# Reading a nanobody interface on a Pseudomonas Hpt domain

The target is an Hpt domain-containing protein from Pseudomonas.

Target sequence: MKAPWVSGLERSAPDRPDAPGSFQLSAEDKRVLTHMFLETSHEDLQLLECALLGAQPGEVLHRVHRLHGAALTAGATPMLAELESFERVLREAAHIPTDSQERLIRLRQQLAQYQQR

Starting nanobody: QVKLEESGGGLVQAGRSLRLSCAASEHLSSLKAMGWFRQAPGKERESVAVIRISDGAASYADSVKGRFTISRDNAKKTLYLQMNSLKPEDTAVYYCAAVQRGSSKWGSWGQGTQVTVSS

Structure prediction before any mutation:
């Protein structure tokens, strides 16, 4: 049985830029897209922490879903694997998973590692 | 341990507003987060709003989104909850709470302040 906070929330395709084959991305355009990814993901991780501390499952799922879409677009592979797992557990569980703080810590580390590439 | 003291509760008519305050015994920068919780008679305590002290990022329970606003004043060492468009179901004891830096647990709690919303 789905958790109550998932009712009515459909899994949508993550946002991503048009990419392959039909456009030219300059080095500057890639830098701008990377900066946007980092800035929005830092903000979403901060809001995720608030939602976890407040035990607010709907908001937790919302922030994880946004991060998932952004990581997919940015090709942030370690974050993507973590976010896919986290989102799946949130959609299946009646409660926020007890390991959610550990997942948040890992996500922060993965974003920092992506930024340093 | 930070000490927390709530004030501003009372009896108010539905549709009206109330602002709660929470005075902290030390500078808020020693804390990771602060929040408001509430407990109605016969119900479990629930989170209402949480704010990260470092950057002001805030999260709210669905039942209060758009009506309640959490904020803080670092200079006054005070946390606020602005409660607008109050409903009888907001009737509860409201608690201020804090998370110390380096923790993920609500380790400090106030004594609570009663808010009663009449129809």

Residues are numbered sequentially along each chain, without an antibody numbering scheme. All structures and binding effects here are model predictions, and none is an experimental finding.

The starting design sits on a mostly helical patch. Binder Val50, Arg52 and Ser59, in CDR2, gather around target Cys50. Binder Lys32 and Arg52 form salt bridges with target Glu49, as binder Lys65 does with target Glu59. Framework Ser47 hydrogen-bonds to target Gly54 and Gln56. In CDR3, Trp106 holds target Leu53 and Ser104 rests against target Gln101.

Every swap is made in the binder, on the best design so far, called the incumbent.

## Design 1

With serine in place of Ala57 and isoleucine in place of Ser104, how does the binder fare?

Result: Better, by prediction, and this becomes the incumbent. Position 57, in CDR2, still only grazes target Gln46, Leu47 and Cys50, while position 104 still meets target Gln101. Isoleucine may bury more surface, but the unchanged contacts single out neither swap.

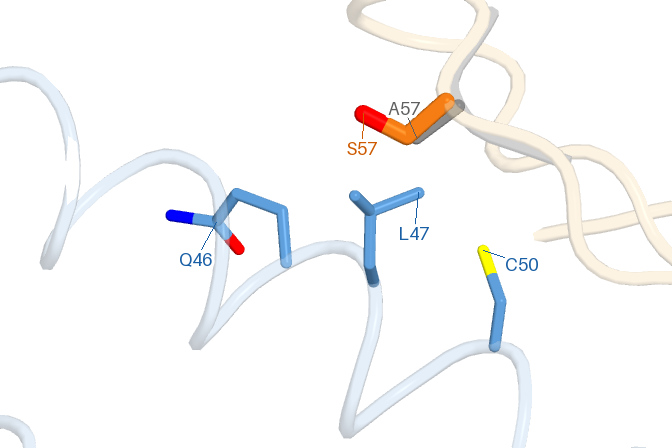
Serine in place of Ala57 near target Gln46, Leu47 and Cys50, with the old side chain gray, the new orange and target residues blue. Dashes in these pictures mark polar contacts in a single prediction; the text follows the consensus of the predictions, so the two can differ.

## Design 2

Would arginine in place of Lys32 and threonine in place of Arg52 tighten or loosen the grip?

Result: Loosen it, the model predicts. Arg32, in CDR1, keeps the bridge to target Glu49 and adds a hydrogen bond to target Gln101. Thr52 loses arginine's Glu49 bridge and its contacts with target Gln46. Binder Asp55 now bonds to Gln46, perhaps too little compensation.

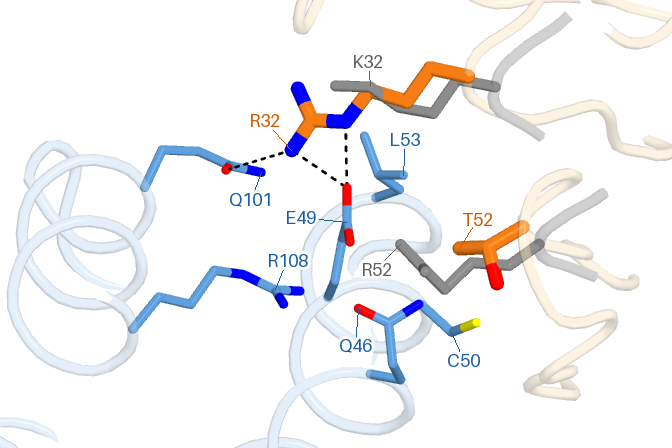
Threonine in place of Arg52 and arginine in place of Lys32, with target Gln46, Glu49 and Gln101.

## Design 3

Do tyrosine in place of Ser57 and aspartate in place of Ser59 weaken or strengthen binding?

Result: They greatly weaken predicted binding. The model cannot place this binder reliably. Both serines lay by target Cys50, where a bulky ring or a partly buried charge might fit poorly.

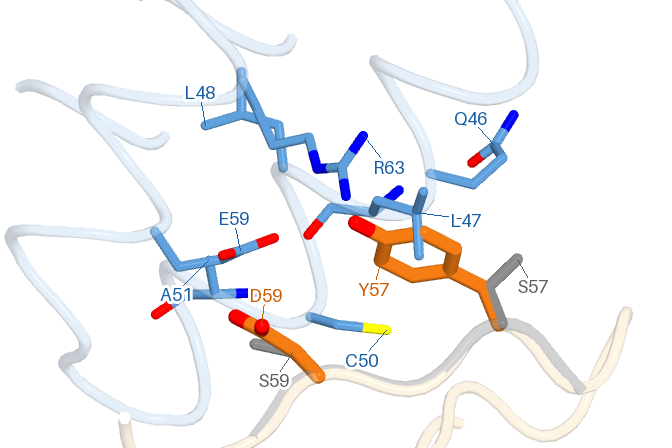
Aspartate in place of Ser59 and tyrosine in place of Ser57, laid onto the earlier pose near target Leu47, Cys50 and Glu59.

## Design 4

Is the binder improved by glutamate in place of Asp55 and aspartate in place of Ser57?

Result: It appears not; predicted binding is far worse. Both original CDR2 residues brushed target Gln46, and no dependable pose remains. Extra negative charge beside nonpolar target Leu47 and Cys50 is one possible cause.

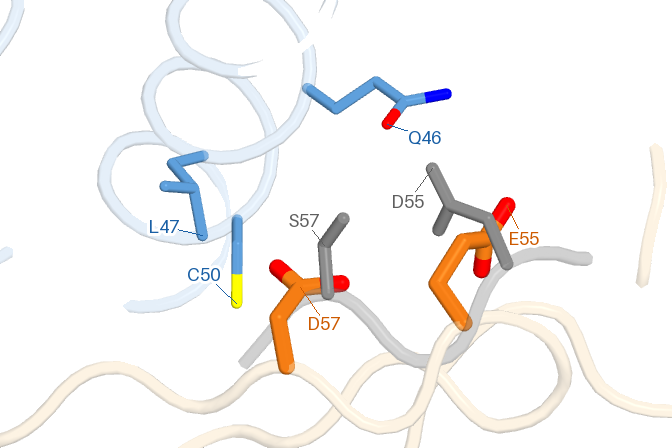
Aspartate in place of Ser57 and glutamate in place of Asp55, with target Gln46, Leu47 and Cys50.

## Design 5

For tighter binding, is a design with threonine in place of Ala58 and asparagine in place of Lys105 worth synthesizing?

Result: No, it is expected to bind far worse. Position 58, in CDR2, skims target Leu47 and Cys50 before and after, and position 105, in CDR3, has no lasting contact either way. The contacts do not explain the loss.

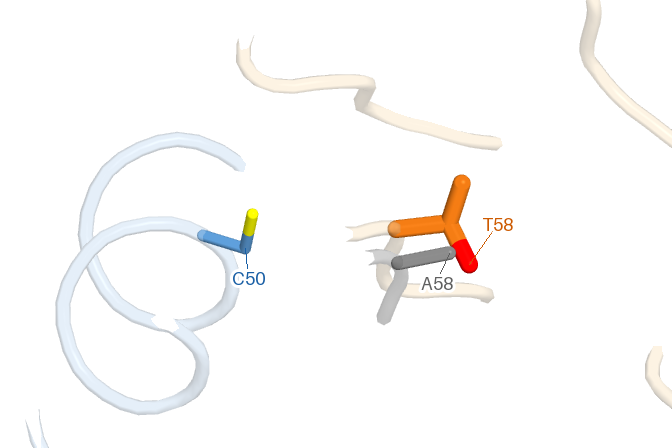
Threonine in place of Ala58 beside target Cys50.

## Design 6

How do asparagine in place of Lys32 and methionine in place of Ser57 fare against the incumbent?

Result: Far worse in the model, with no trustworthy pose. Neutral asparagine cannot reproduce lysine's salt bridge to target Glu49, and methionine may crowd the spot serine occupied by target Leu47. Either could be responsible.

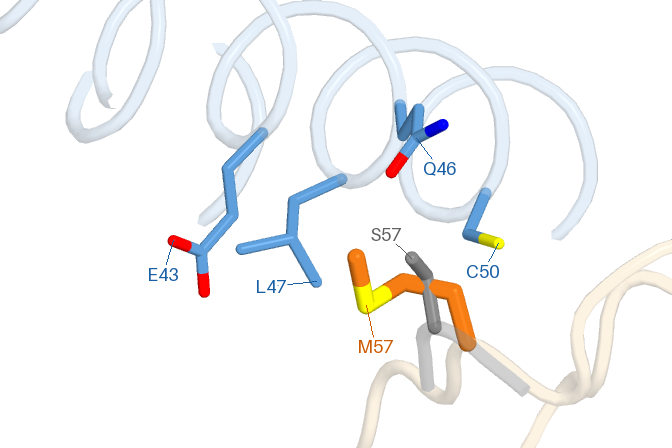
Methionine in place of Ser57 near target Glu43, Gln46, Leu47 and Cys50.

## Design 7

Would tyrosine in place of Arg52 and glutamine in place of Ser57 tighten or loosen the grip?

Result: Loosen it sharply, by prediction. The binder's placement becomes uncertain. Tyrosine substitutes a rigid ring for the flexible chain that reached target Gln46, Glu49 and Cys50, while glutamine again enlarges position 57.

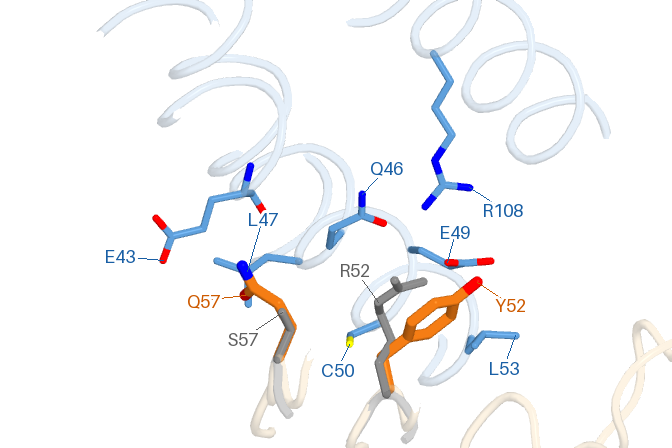
Tyrosine in place of Arg52 and glutamine in place of Ser57, laid onto the earlier pose near target Gln46, Glu49 and Cys50.

## Design 8

Do glycine in place of Ala58 and phenylalanine in place of Ile104 weaken or strengthen the hold?

Result: They weaken the computed hold greatly, and no convincing pose emerges. Glycine may make CDR2 too flexible, or phenylalanine may be too large where isoleucine lay against target Gln101.

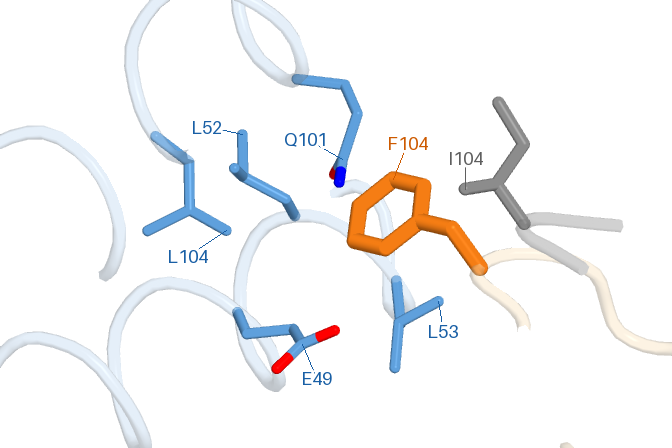
Phenylalanine in place of Ile104 near target Leu53 and Gln101.

## Design 9

Is the binder improved by leucine in place of Arg52 and valine in place of Ile104?

Result: It appears so, by a large predicted margin, and this is the new incumbent. Leu52 gives up arginine's salt bridge and hydrogen bond but lies against target Gln46, Glu49 and Cys50. It also removes a positive charge near target Arg108. Binder Asp55 takes over the Gln46 bond, and Val104 keeps the Gln101 contact.

Design 2 also removed that charge and gained that bond, so leucine's nonpolar fit may be what matters, though the accompanying swaps differ.

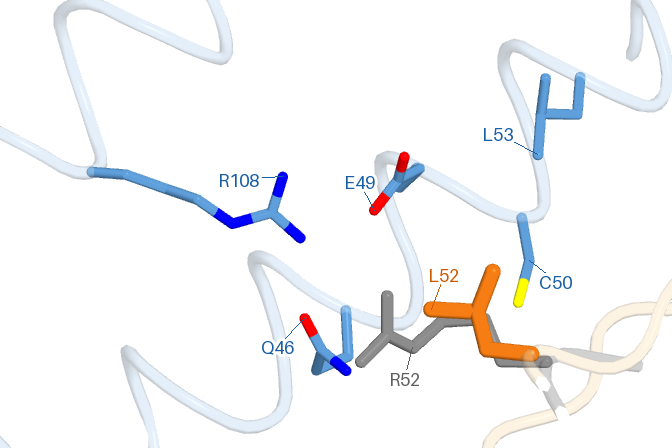
Leucine in place of Arg52, with target Gln46, Glu49, Cys50 and Arg108.

## Design 10

Is a design with phenylalanine in place of Val50 and asparagine in place of Ser57 worth making?

Result: No, predicted binding is much worse, and the model settles on no reliable arrangement. Valine sat against target Cys50 and Leu53, and Ser57 against target Gln46. Either replacement may need more room than is available.

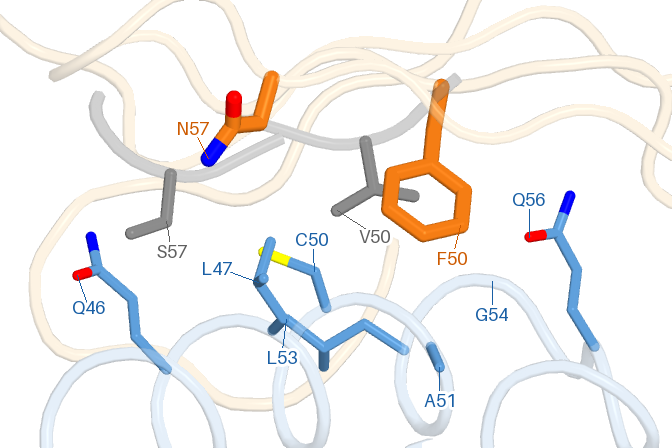
Phenylalanine in place of Val50 and asparagine in place of Ser57, with target Gln46, Cys50 and Leu53.

## Design 11

How does the binder fare with valine in place of Ser59 and isoleucine in place of Val104?

Result: Better, according to the model, and both swaps carry forward. Ser59 touched target Cys50 and hydrogen-bonded to target Gln56. Val59 trades that bond for broader packing across target Leu47, Cys50 and Glu59, plausibly suiting this partly nonpolar surface. Position 104 stays on target Gln101, while binder Val50 loses target Leu53.

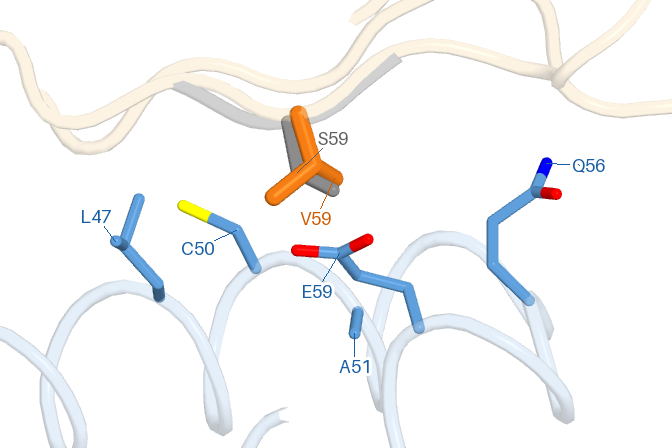
Valine in place of Ser59, with target Leu47, Cys50, Gln56 and Glu59.

## Design 12

Would serine in place of Val50 and valine in place of Asp55 tighten or loosen the grip?

Result: Loosen it greatly, the model predicts. Ser50 hardly reaches target Cys50, and Val55 touches target Gln46 but cannot keep aspartate's hydrogen bond. Binder Val59 also shifts from target Leu47 to Ala51. Lost packing and lost bonding may both contribute.

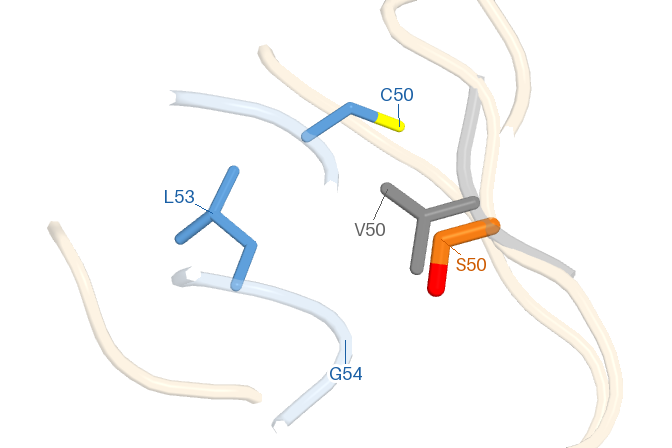
Serine in place of Val50 near target Cys50, Leu53 and Gly54.

## Design 13

Do proline in place of Leu52 and alanine in place of Ser57 weaken or strengthen binding?

Result: They weaken it, by prediction. Pro52 retains target Gln46 and Cys50 but drops Glu49, and Ala57 remains peripheral. Binder Ser54 replaces Asp55 on target Gln46, and binder Ser47 loses its bond to target Gln56. Proline may be reshaping the loop.

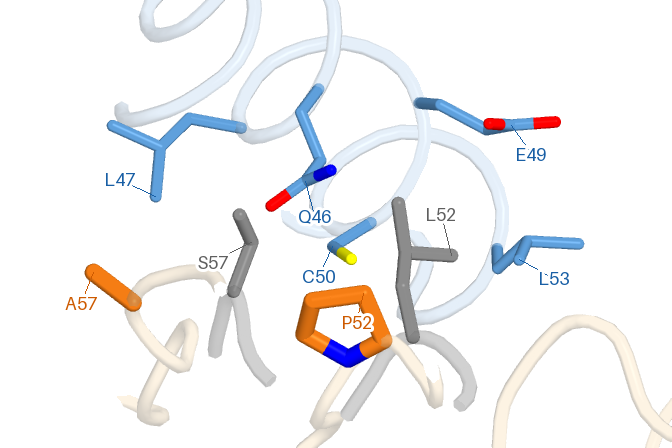
Proline in place of Leu52 and alanine in place of Ser57, with target Gln46, Glu49 and Cys50.

## Design 14

Is the binder improved by asparagine in place of Ser57 and leucine in place of Val59?

Result: It appears not; modelled binding falls steeply. Asn57 presses on target Gln46, Leu59 exchanges target Leu47 for Ala51, and binder Lys65 loses its bridge to target Glu59. The larger side chains may displace the binder.

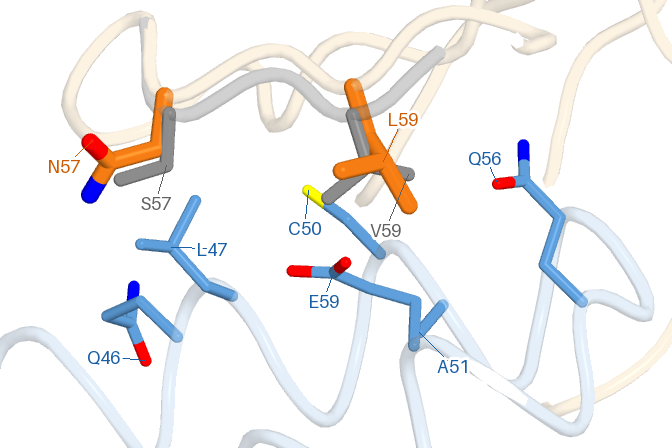
Leucine in place of Val59 and asparagine in place of Ser57, with target Gln46, Leu47, Ala51 and Glu59.

## Design 15

Is a design with arginine in place of Leu52 and asparagine in place of Ile104 worth synthesizing?

Result: No, it is predicted to bind worse. Arg52 regains its bonds to target Gln46 and Glu49, but again approaches positive target Arg108, and binder Asp55 loses Gln46. Asn104 still meets target Gln101. The outcome fits a preference for nonpolar residues at either position.

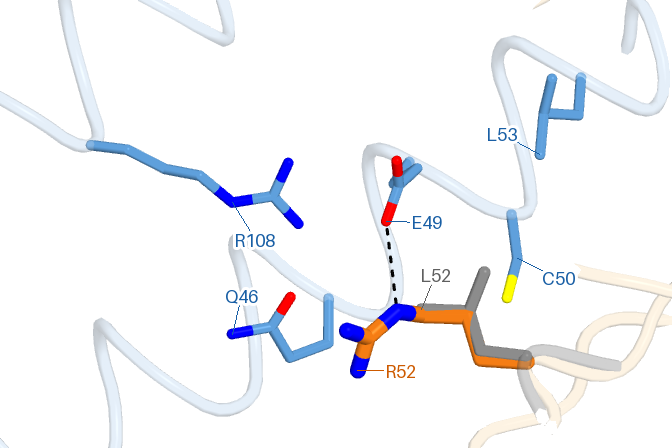
Arginine in place of Leu52, with target Gln46, Glu49 and Arg108.

## Design 16

How do aspartate in place of Ser57 and serine in place of Val59 fare against the incumbent?

Result: Far worse, as computed. Asp57 puts a charge against nonpolar target Leu47, probably a poor match. Ser59 recovers its bond to target Gln56 but gives up Leu47 and Glu59, while binder Ser47 loses a Gln56 bond.

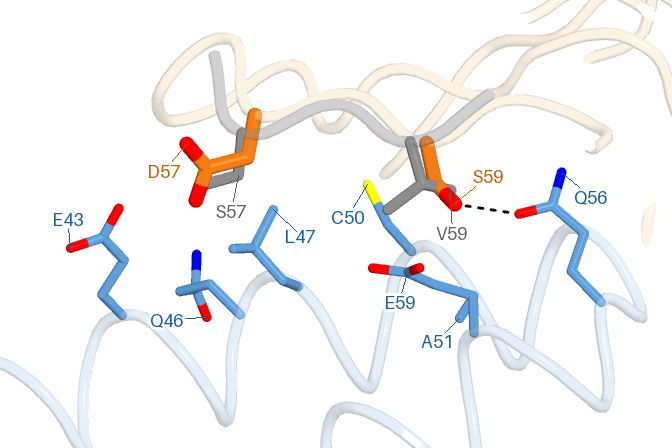
Serine in place of Val59 and aspartate in place of Ser57, with target Leu47, Cys50, Gln56 and Glu59.

## What this target wants

The best overall is design 11, with a confidently modelled interface and far better predicted binding than the start. It carries leucine in place of Arg52, serine in place of Ala57, valine in place of Ser59 and isoleucine in place of Ser104.

Final nanobody: QVKLEESGGGLVQAGRSLRLSCAASEHLSSLKAMGWFRQAPGKERESVAVILISDGSAVYADSVKGRFTISRDNAKKTLYLQMNSLKPEDTAVYYCAAVQRGSIKWGSWGQGTQVTVSS

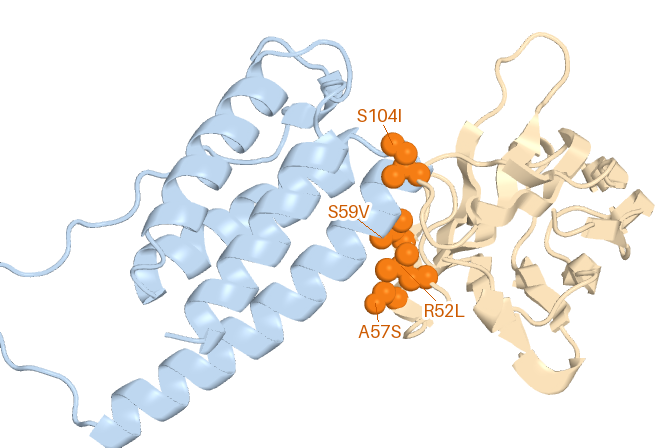
The final complex, with the target pale blue, the binder pale orange and side chains that differ from the start as orange spheres.

Swaps always came in pairs, so preferences at single positions are inferences. The predictions favor modest aliphatic side chains around target Cys50, namely binder Val50, Leu52 and Val59, with isoleucine or valine at 104 against target Gln101. They favor keeping the surrounding binder anchors: Lys32 and Lys65 for target Glu49 and Glu59, Asp55 for target Gln46, Ser47 for target Gly54 and Gln56, and Trp106 for target Leu53.

Binder position 57 seems to need a small residue, since every design with something larger than serine there fares far worse. The predictions also discourage replacing binder Ala58, placing aromatic rings at 50, 52 or 104, and adding negative charge beside target Leu47 and Cys50.